Mutating a minibinder against a DUF4365 protein

The target is a DUF4365 domain-containing protein from Alphaproteobacteria, possibly just one domain of it: MGRGGAGALQVVSITIQHTQECLCSAHIQALAGVAGVNLALGHCHDYGVDGQFDPVVIRGRRRITSGFPLQFQAKATTRWSMDEGHVVYDLEAKTFDDMVTRTDDECTLLLVLLCLPKEQGDWHATASHSTVLKNCCYWHVLRGEPCGGDTTKRIRIPEGQVLTPQSLLELMEAEKLRRMQSWR

The starting design is a 67-residue minibinder: RRTRYAFTLYRMGGRTYLRLFRFEEDEDDDDLSLRDPELLATLELPGPHPSPAELRQAKEAMVAAAQ

Structure prediction before any mutation:
């Protein structure tokens, strides 16, 4: 996807994968902002965690992040399909293994998957009255045994598991309840 | 009515945290969605992968300190 023309300066671009990551981050940031939850982005030493949603609660007159967090690994792809009401995606086996081997004491780690249109020209549109970020993120909690000998693990995500501001709030409430039920 | 505790373990910014919450449970009411847990403490753990024994010990110490 070059931008050069005859007689013009040669322009280089970030990778297609980097563009996809930027778009995924934009989707997630918009969802968190609309849901009114705090979003923190992770670093390379956070053990497969790309970010975290934190509830915001009122303490006196201040808003603070003091609830049960919900963590996520974010992926963006054009290589997905729909089959019998499920989004089908081939996840790196190492990533799958990292996500399914977390202990019950750890907060829930979601897969957040941005399913982009196949053509790059369809990913984003800007007009004076609107900006469109095409398609949506799906969410999933991976379960199962670590892979053996595979390079990818095929996952199936129910198509109704669309990440929206409302479903994000519902997931965060579910995490609160899961944690409240886990200790006696 | 009895006092209950809840924990969440998470990693952020290369550090590992354990949060302790407290809430009240009414034996006649199973709907925990109506409870508003109070954050009592956040503890940074020395490493990213506490053993089950280390985690249990940290949890017990945090509860004891909160009482």
């Amino acid at each position: 996807m070059g931008r050069g023309g005859a007689g013009a300066l040669q322009v280089v671009s970030i990778t297609i994968q980097h563009t996809q990551e930027c778009l995924c981050s934009a989707h997630i940031q918009a969802l968190a902002g609309v849901a009114g939850v705090n979003l923190a982005l992770g670093h390379c030493h956070d053990y497969g965690v790309d970010g975290q949603f934190d509830p915001v609660v009122i303490r006196g007159r201040r808003r603070i992040t003091s609830g049960f967090p919900l963590q996520f690994q974010a992926k963006a792809t054009t290589r997905w399909s729909m089959d019998e009401g499920h989004v089908v995606y081939d996840l790196e086996a190492k990533t799958f293994d990292d996500m399914v081997t977390r202990t019950d004491d750890e907060c829930t780690l979601l897969l957040v998957l941005l399913c982009l249109p196949k053509e790059q020209g369809d990913w984003h549109a800007t007009a004076s009255h609107s900006t469109v970020l095409k398609n949506c993120c799906y969410w999933h909690v991976l379960r199962g045994e670590p892979c053996g000998g595979d390079t990818t693990k095929r996952i199936r995500i129910p198509e109704g598991q669309v990440l929206t501001p409302q479903s994000l709030l519902e997931l965060m409430e579910a995490e609160k309840l899961r944690r409240m039920q886990s200790w006696r | 009515r009895r006092t209950r505790y809840a924990f969440t373990l998470y990693r952020m910014g290369g550090r590992t945290y354990l949060r302790l919450f407290r809430f009240e449970e009414d034996e006649d009411d199973d709907d925990l969605s109506l409870r508003d847990p109070e954050l009592l403490a956040t503890l940074e753990l020395p490493g990213p992968h506490p053993s089950p024994a280390e985690l249990r010990q940290a949890k017990e110490a945090m509860v004891a300190a909160a009482q």

The site spans several parts of the target. It includes a strand surface around A40, Q52 and D54, loops carrying D46 and Y47, S66 to P69, and D105 to C107, and a helical stretch from K176 that leads into W183. The binder lays its first strand across this site, with further contacts from its other strands, loops and helix. All structures here are models, and whether a mutation strengthens, weakens or preserves binding is computed rather than measured. Each design is made from the current lead and compared with it, beginning with the starting sequence.

Applied to the starting design, R4L, R11E and F21W are predicted to disfavor binding strongly. The model cannot place this binder reliably, so only the old contacts offer clues. Binder R4 hydrogen bonds to the target backbone at M180 and W183, which a leucine side chain cannot do. Binder R11 forms a salt bridge with target E106, and glutamate would put like charges together there. Binder F21 lies against target S66, G67 and F68, where tryptophan needs more room. Any of these could contribute.

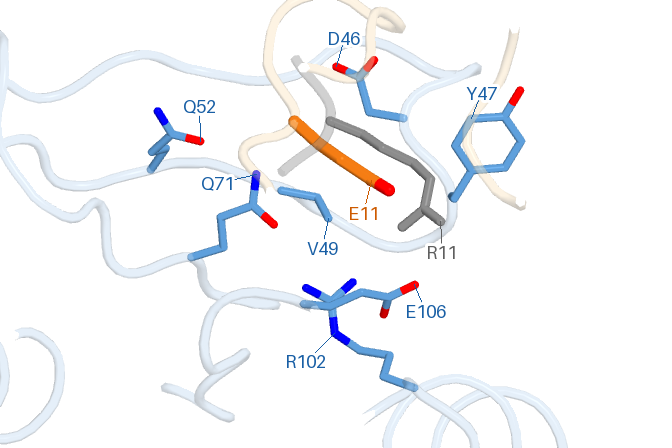
R11E, overlaid on the earlier pose near target Y47, Q71, R102 and E106, with the old side chain gray, the new one orange and target residues blue. The close-ups each come from a single predicted structure, whose polar contacts are dashed; only those that persist from model to model count as bonds in the text.

The next design combines R4W, R35W and K59W, and is probably a much worse binder. Again no dependable bound structure emerges. The mutations trade flexible, positive side chains for bulky rings, giving up binder R4's hydrogen bonds and binder K59's salt bridge to target D105, and altering binder R35 beside target K176 and M180. Their effects cannot be separated.

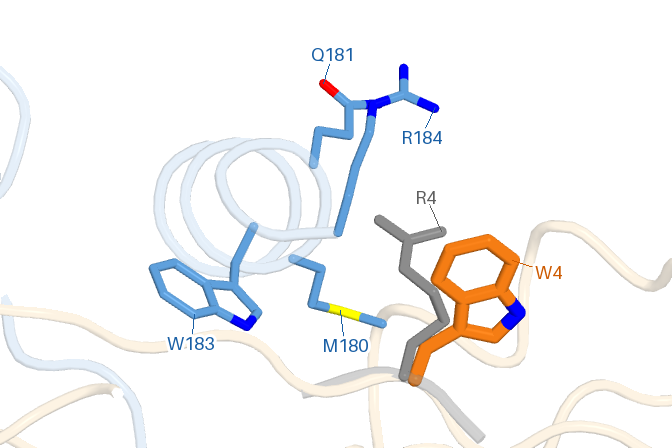
R4W, overlaid on the earlier pose beside target M180, Q181, W183 and R184.

Carrying F23M alone, the binder is expected to bind far worse than the current lead. Binder F23, on the second strand, rests against target M180, and with methionine in its place the model finds no convincing pose. Both residues are hydrophobic, so greasiness seems insufficient. A flat, rigid ring may support the target's methionine, or the binder's own fold, better than a flexible chain does.

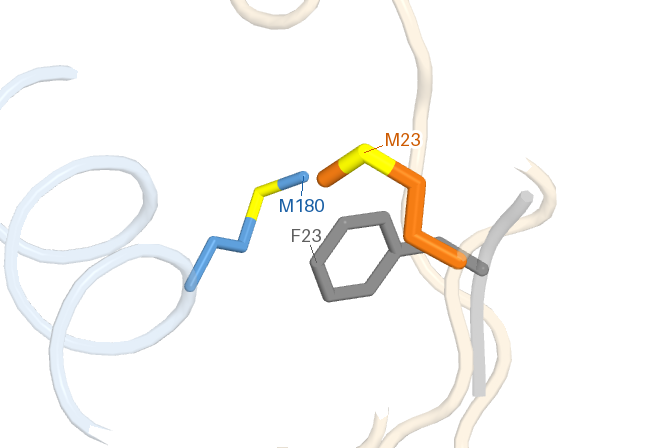
F23M, overlaid on the earlier pose next to target M180.

Now the change is L39F, and the predicted hold on the target is tighter. This position on the binder's third strand touches target S66 both before and after. The ring may cover that loop more fully than leucine does, although the contacts themselves do not explain the gain. This design becomes the current lead.

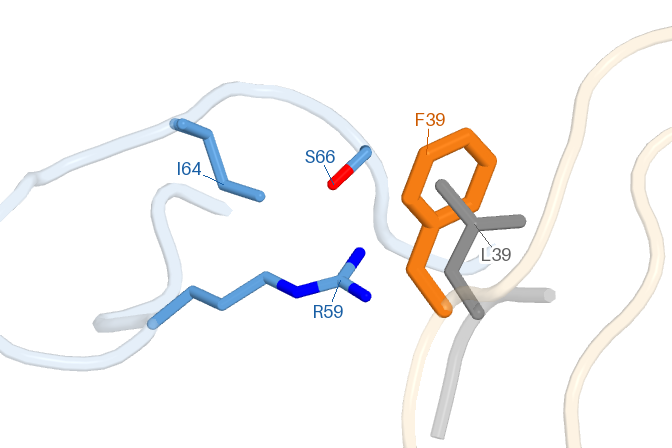
L39F with target R59, I64 and S66.

The binder is next altered by T8I, L32I and K59R, and its modelled grip is greatly loosened. Binder I8 keeps the threonine's contacts with target F68 and P69 and also reaches C107, E175 and R179. But binder L32 lay against target M180 and Q181, while I32 makes no lasting contact. At binder position 59, arginine keeps the salt bridge to target D105 but loses the lysine's contact with W183. Binder L9, S33 and R35 also lose contacts, with target D105, L177 and M180 respectively. Extra contact at one position evidently does not guarantee a better interface.

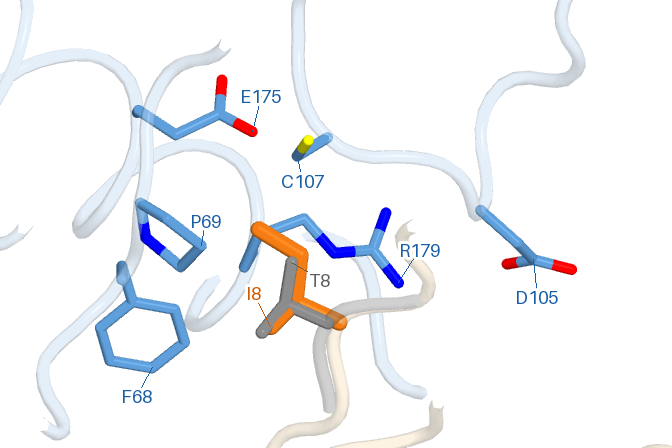
T8I among target F68, P69, C107, E175 and R179.

Introduced into the current lead, F23M, E38Q and F39L are predicted to work strongly against binding. No trustworthy pose is found. Binder E38 only grazed target R59, and F39L undoes the earlier gain beside target S66. The result is simply the earlier F23M design plus E38Q, so the glutamine does not rescue it.

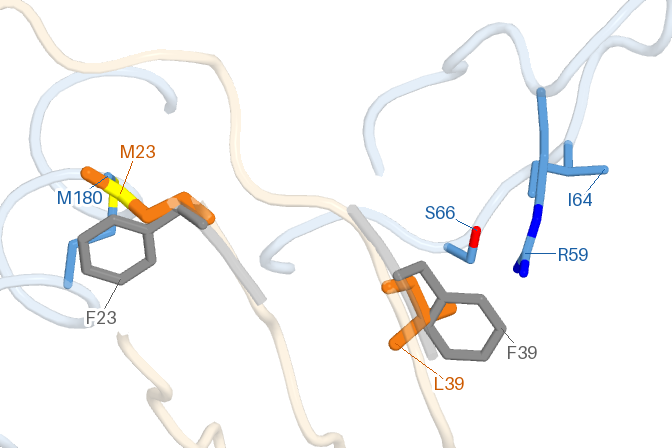
F23M and F39L, overlaid on the earlier pose with target R59, I64, S66 and M180.

A design with M12F, F23W and L32P is probably a better binder. At the end of the binder's first strand, M12 touched target A40 and Q52. F12 keeps both and extends to L41, G42, V49 and G51, where the glycines leave backbone exposed for a flat ring to lie on. Binder W23 maintains an aromatic contact with target M180. In the binder's loop, P32 meets target L177 and M180, where leucine met M180 and Q181. Binder A6 and R35 lose their packing with M180. Position 12 shows the most visible change, but the credit belongs to the set, and all three mutations are carried forward.

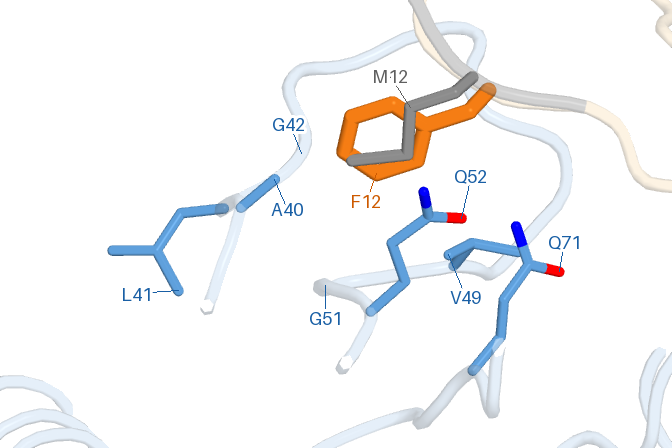
M12F against target A40, L41, G42, V49, G51 and Q52.

With L9W, F21Q and P32I, the binder is expected to bind far worse than the current lead. Its position on the target becomes uncertain. Binder L9 sits against target D105 and E106, with its backbone hydrogen bonded to those of D105 and C107, so a large ring might crowd that pairing. F21Q removes the ring beside target S66 to F68, and P32I replaces the proline by target L177 and M180. None is isolated as the cause.

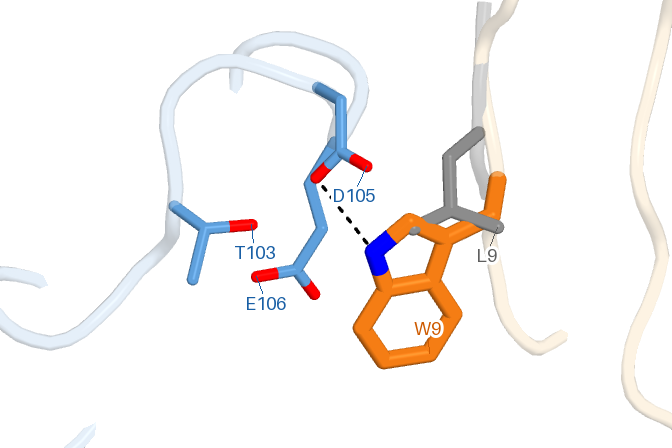
L9W near target T103, D105 and E106.

The next change is F12Y, F21I and F39D together, and the computed hold is far looser. The model again settles on no reliable complex. Binder position 12 gains a hydroxyl at the target's A40 patch, while positions 21 and 39 both lose their rings along the target's S66 loop, one in exchange for a negative charge. Each is a plausible liability.

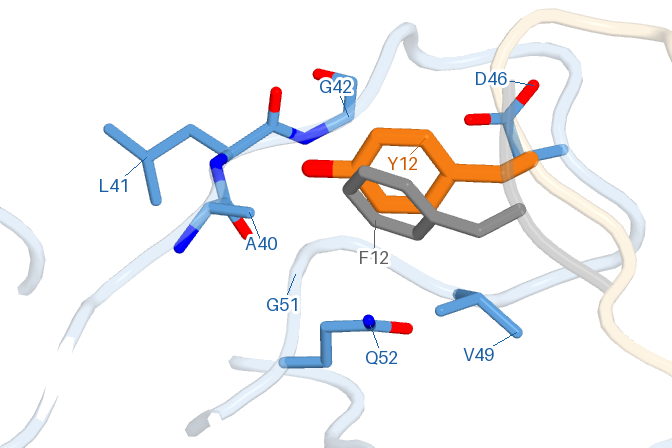
F12Y with target A40, L41, G42, V49, G51 and Q52.

The binder is then altered by F12Y alone, which loosens its predicted grip. Of the target patch that phenylalanine covered, tyrosine keeps only A40. The hydroxyl lengthens the side chain and needs water or a hydrogen bond partner, so it probably stops the ring from settling in the same way. The loss is milder than in the previous design, suggesting that F21I, F39D or both added to that one.

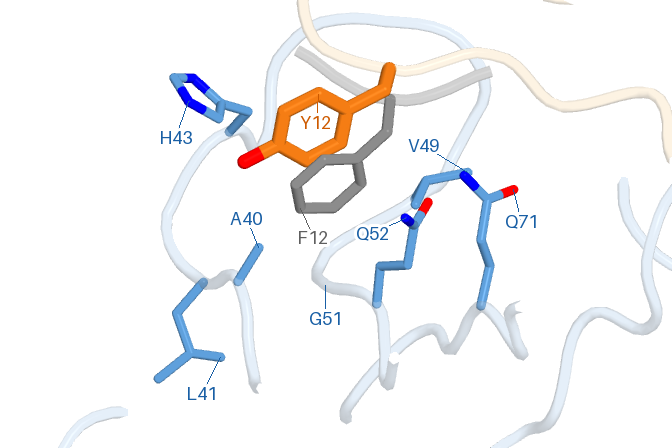
F12Y beside target A40, L41, H43, V49, G51 and Q52.

Applied to the current lead, A6V, F7Y and F12R disfavor predicted binding by a wide margin. Binder V6 adds target R179 and W183 to the alanine's contact with F68. Binder Y7 keeps its contacts with target R179 and W183 and gains a hydrogen bond to D105. However, binder R12 only skims target A40, Q52 and Q71, and binder R11 and P48 both lose contact with target Y47. A charged residue leaving the patch uncovered is a reasonable suspect, but the other mutations cannot be cleared.

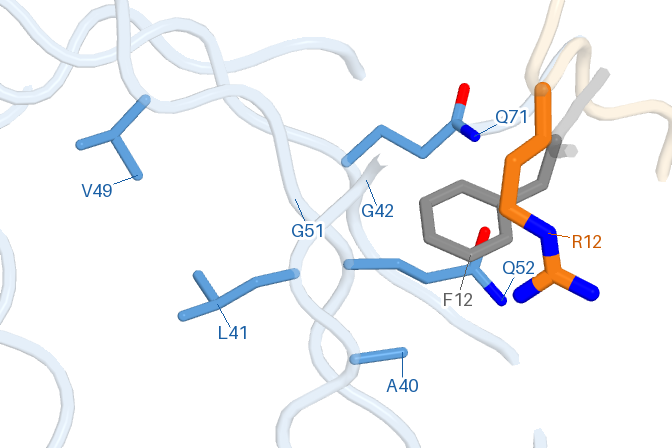
F12R near target A40, G42, V49, Q52 and Q71.

E25Q comes next, and is probably a neutral change. Neither glutamate nor glutamine at this position on the binder's second strand holds a steady contact with the target, which may be why the charge matters so little. Binder R19 picks up a contact with target S66, but the current lead stays as it is.

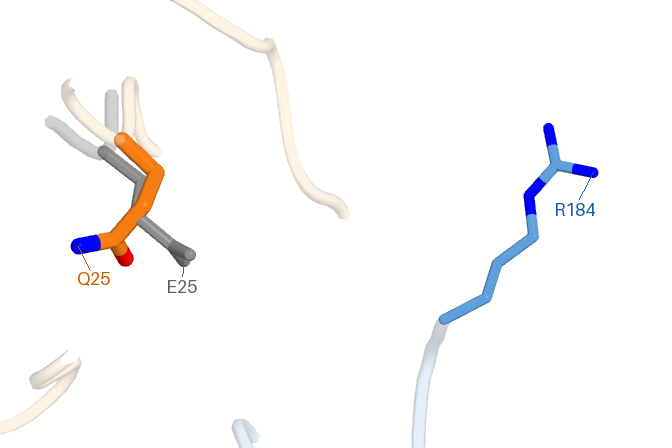
E25Q and target R184.

Carrying F39I, the binder is predicted to bind worse than the current lead. Isoleucine still touches target S66, but binder F21 loses that residue and binder T8 loses target F68. New contacts from binder T8 to target C107 and from binder R35 to target M180 do not make up for the change. Phenylalanine has now outperformed both leucine and isoleucine here, perhaps because its ring helps seat the neighboring side chains against the target loop.

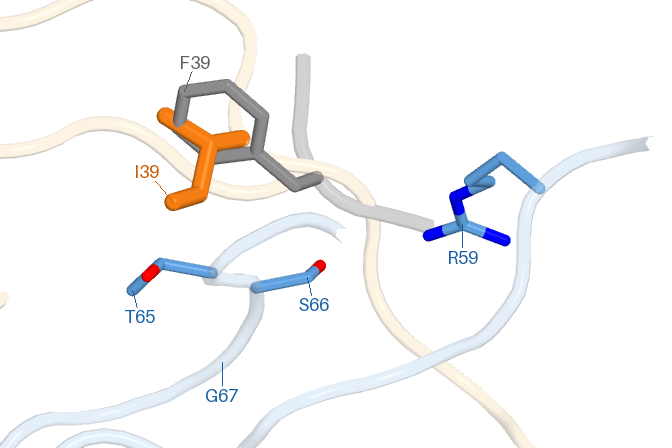
F39I alongside target R59, T65, S66 and G67.

Next the change is R35Y, and the modelled hold on the target is tighter. In this binder loop, both the old arginine and the new tyrosine only brush target K176 and M180, so direct contact does not explain the gain. Elsewhere, binder P32 gains target Q181 and binder R19 gains target S66. Tyrosine may steady the loop, or help by removing a positive charge near the target's lysine. R35Y joins the current lead.

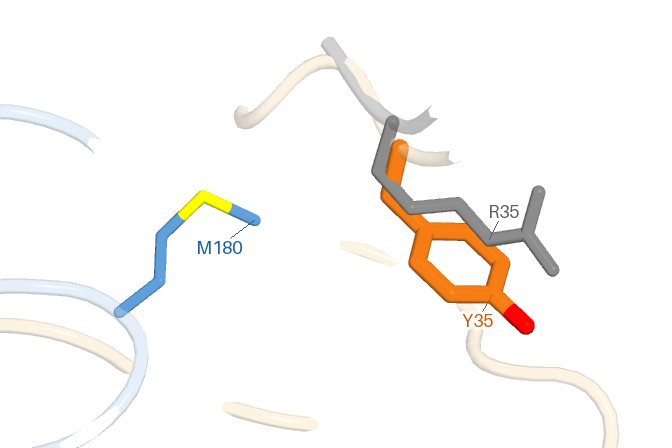
R35Y near target M180.

The binder is altered by R4S, F12L and P37A, and its grip is expected to loosen. Binder R4 hydrogen bonded to the backbone of target W183, albeit close to the like charge of R184, whereas the short S4 makes no steady contact. Binder L12 retains only target Q52 from the phenylalanine's patch. Binder A37 still touches target F68 and M180, as proline did, though binder T8 loses F68. The reduced coverage at position 12 fits the earlier results, without being proven the cause.

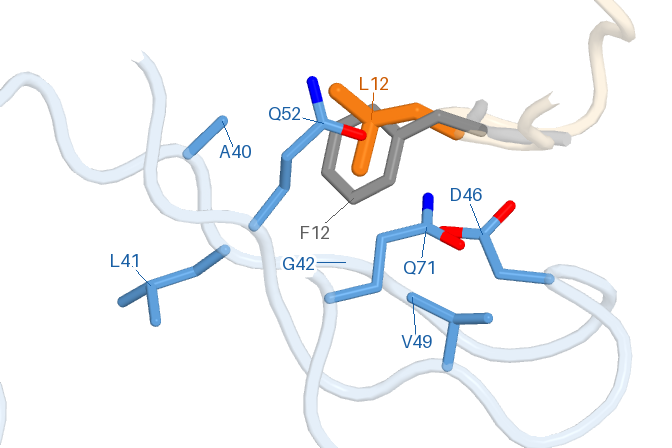
F12L with target A40, L41, G42, V49 and Q52.

The best design overall is the one that added R35Y, and its sequence is: RRTRYAFTLYRFGGRTYLRLFRWEEDEDDDDPSLYDPEFLATLELPGPHPSPAELRQAKEAMVAAAQ

It carries M12F, F23W, L32P, R35Y and L39F. It is predicted to bind far better than the starting design, and its interface is modelled with confidence.

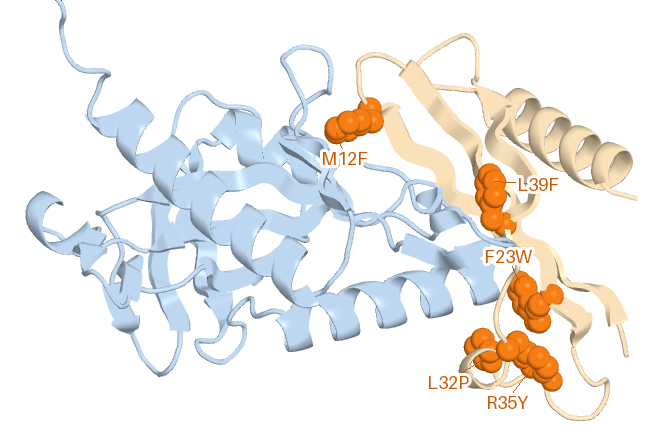
The whole final complex, with the target pale blue, the binder pale orange and the side chains that differ from the start as orange spheres.

For this target, the predictions favor a binder strand held by backbone hydrogen bonds, running from binder F7, L9 and R11 to target R179, D105, C107 and Q71, and from the G13 and G14 turn to target D46. The favored designs also keep positive side chains at binder positions 11, 19 and 59, paired with target E106, D54 and D105, along with the hydrogen bonding R4, although none of these was tested alone.

Around that strand, the predictions favor aromatic rings. Binder position 12 does best with phenylalanine on the target patch around A40 and G51, and position 39 with phenylalanine beside target S66. Position 23 suits phenylalanine or tryptophan against target M180, with binder P32 and Y35 nearby. Binder F21 is worth keeping by target S66 to F68, though its replacements were only tried in combination. The clearest things to avoid are tyrosine at binder position 12, methionine at 23, and leucine or isoleucine at 39. Arginine and leucine at 12 also look unpromising, since both leave most of that patch uncovered in the models.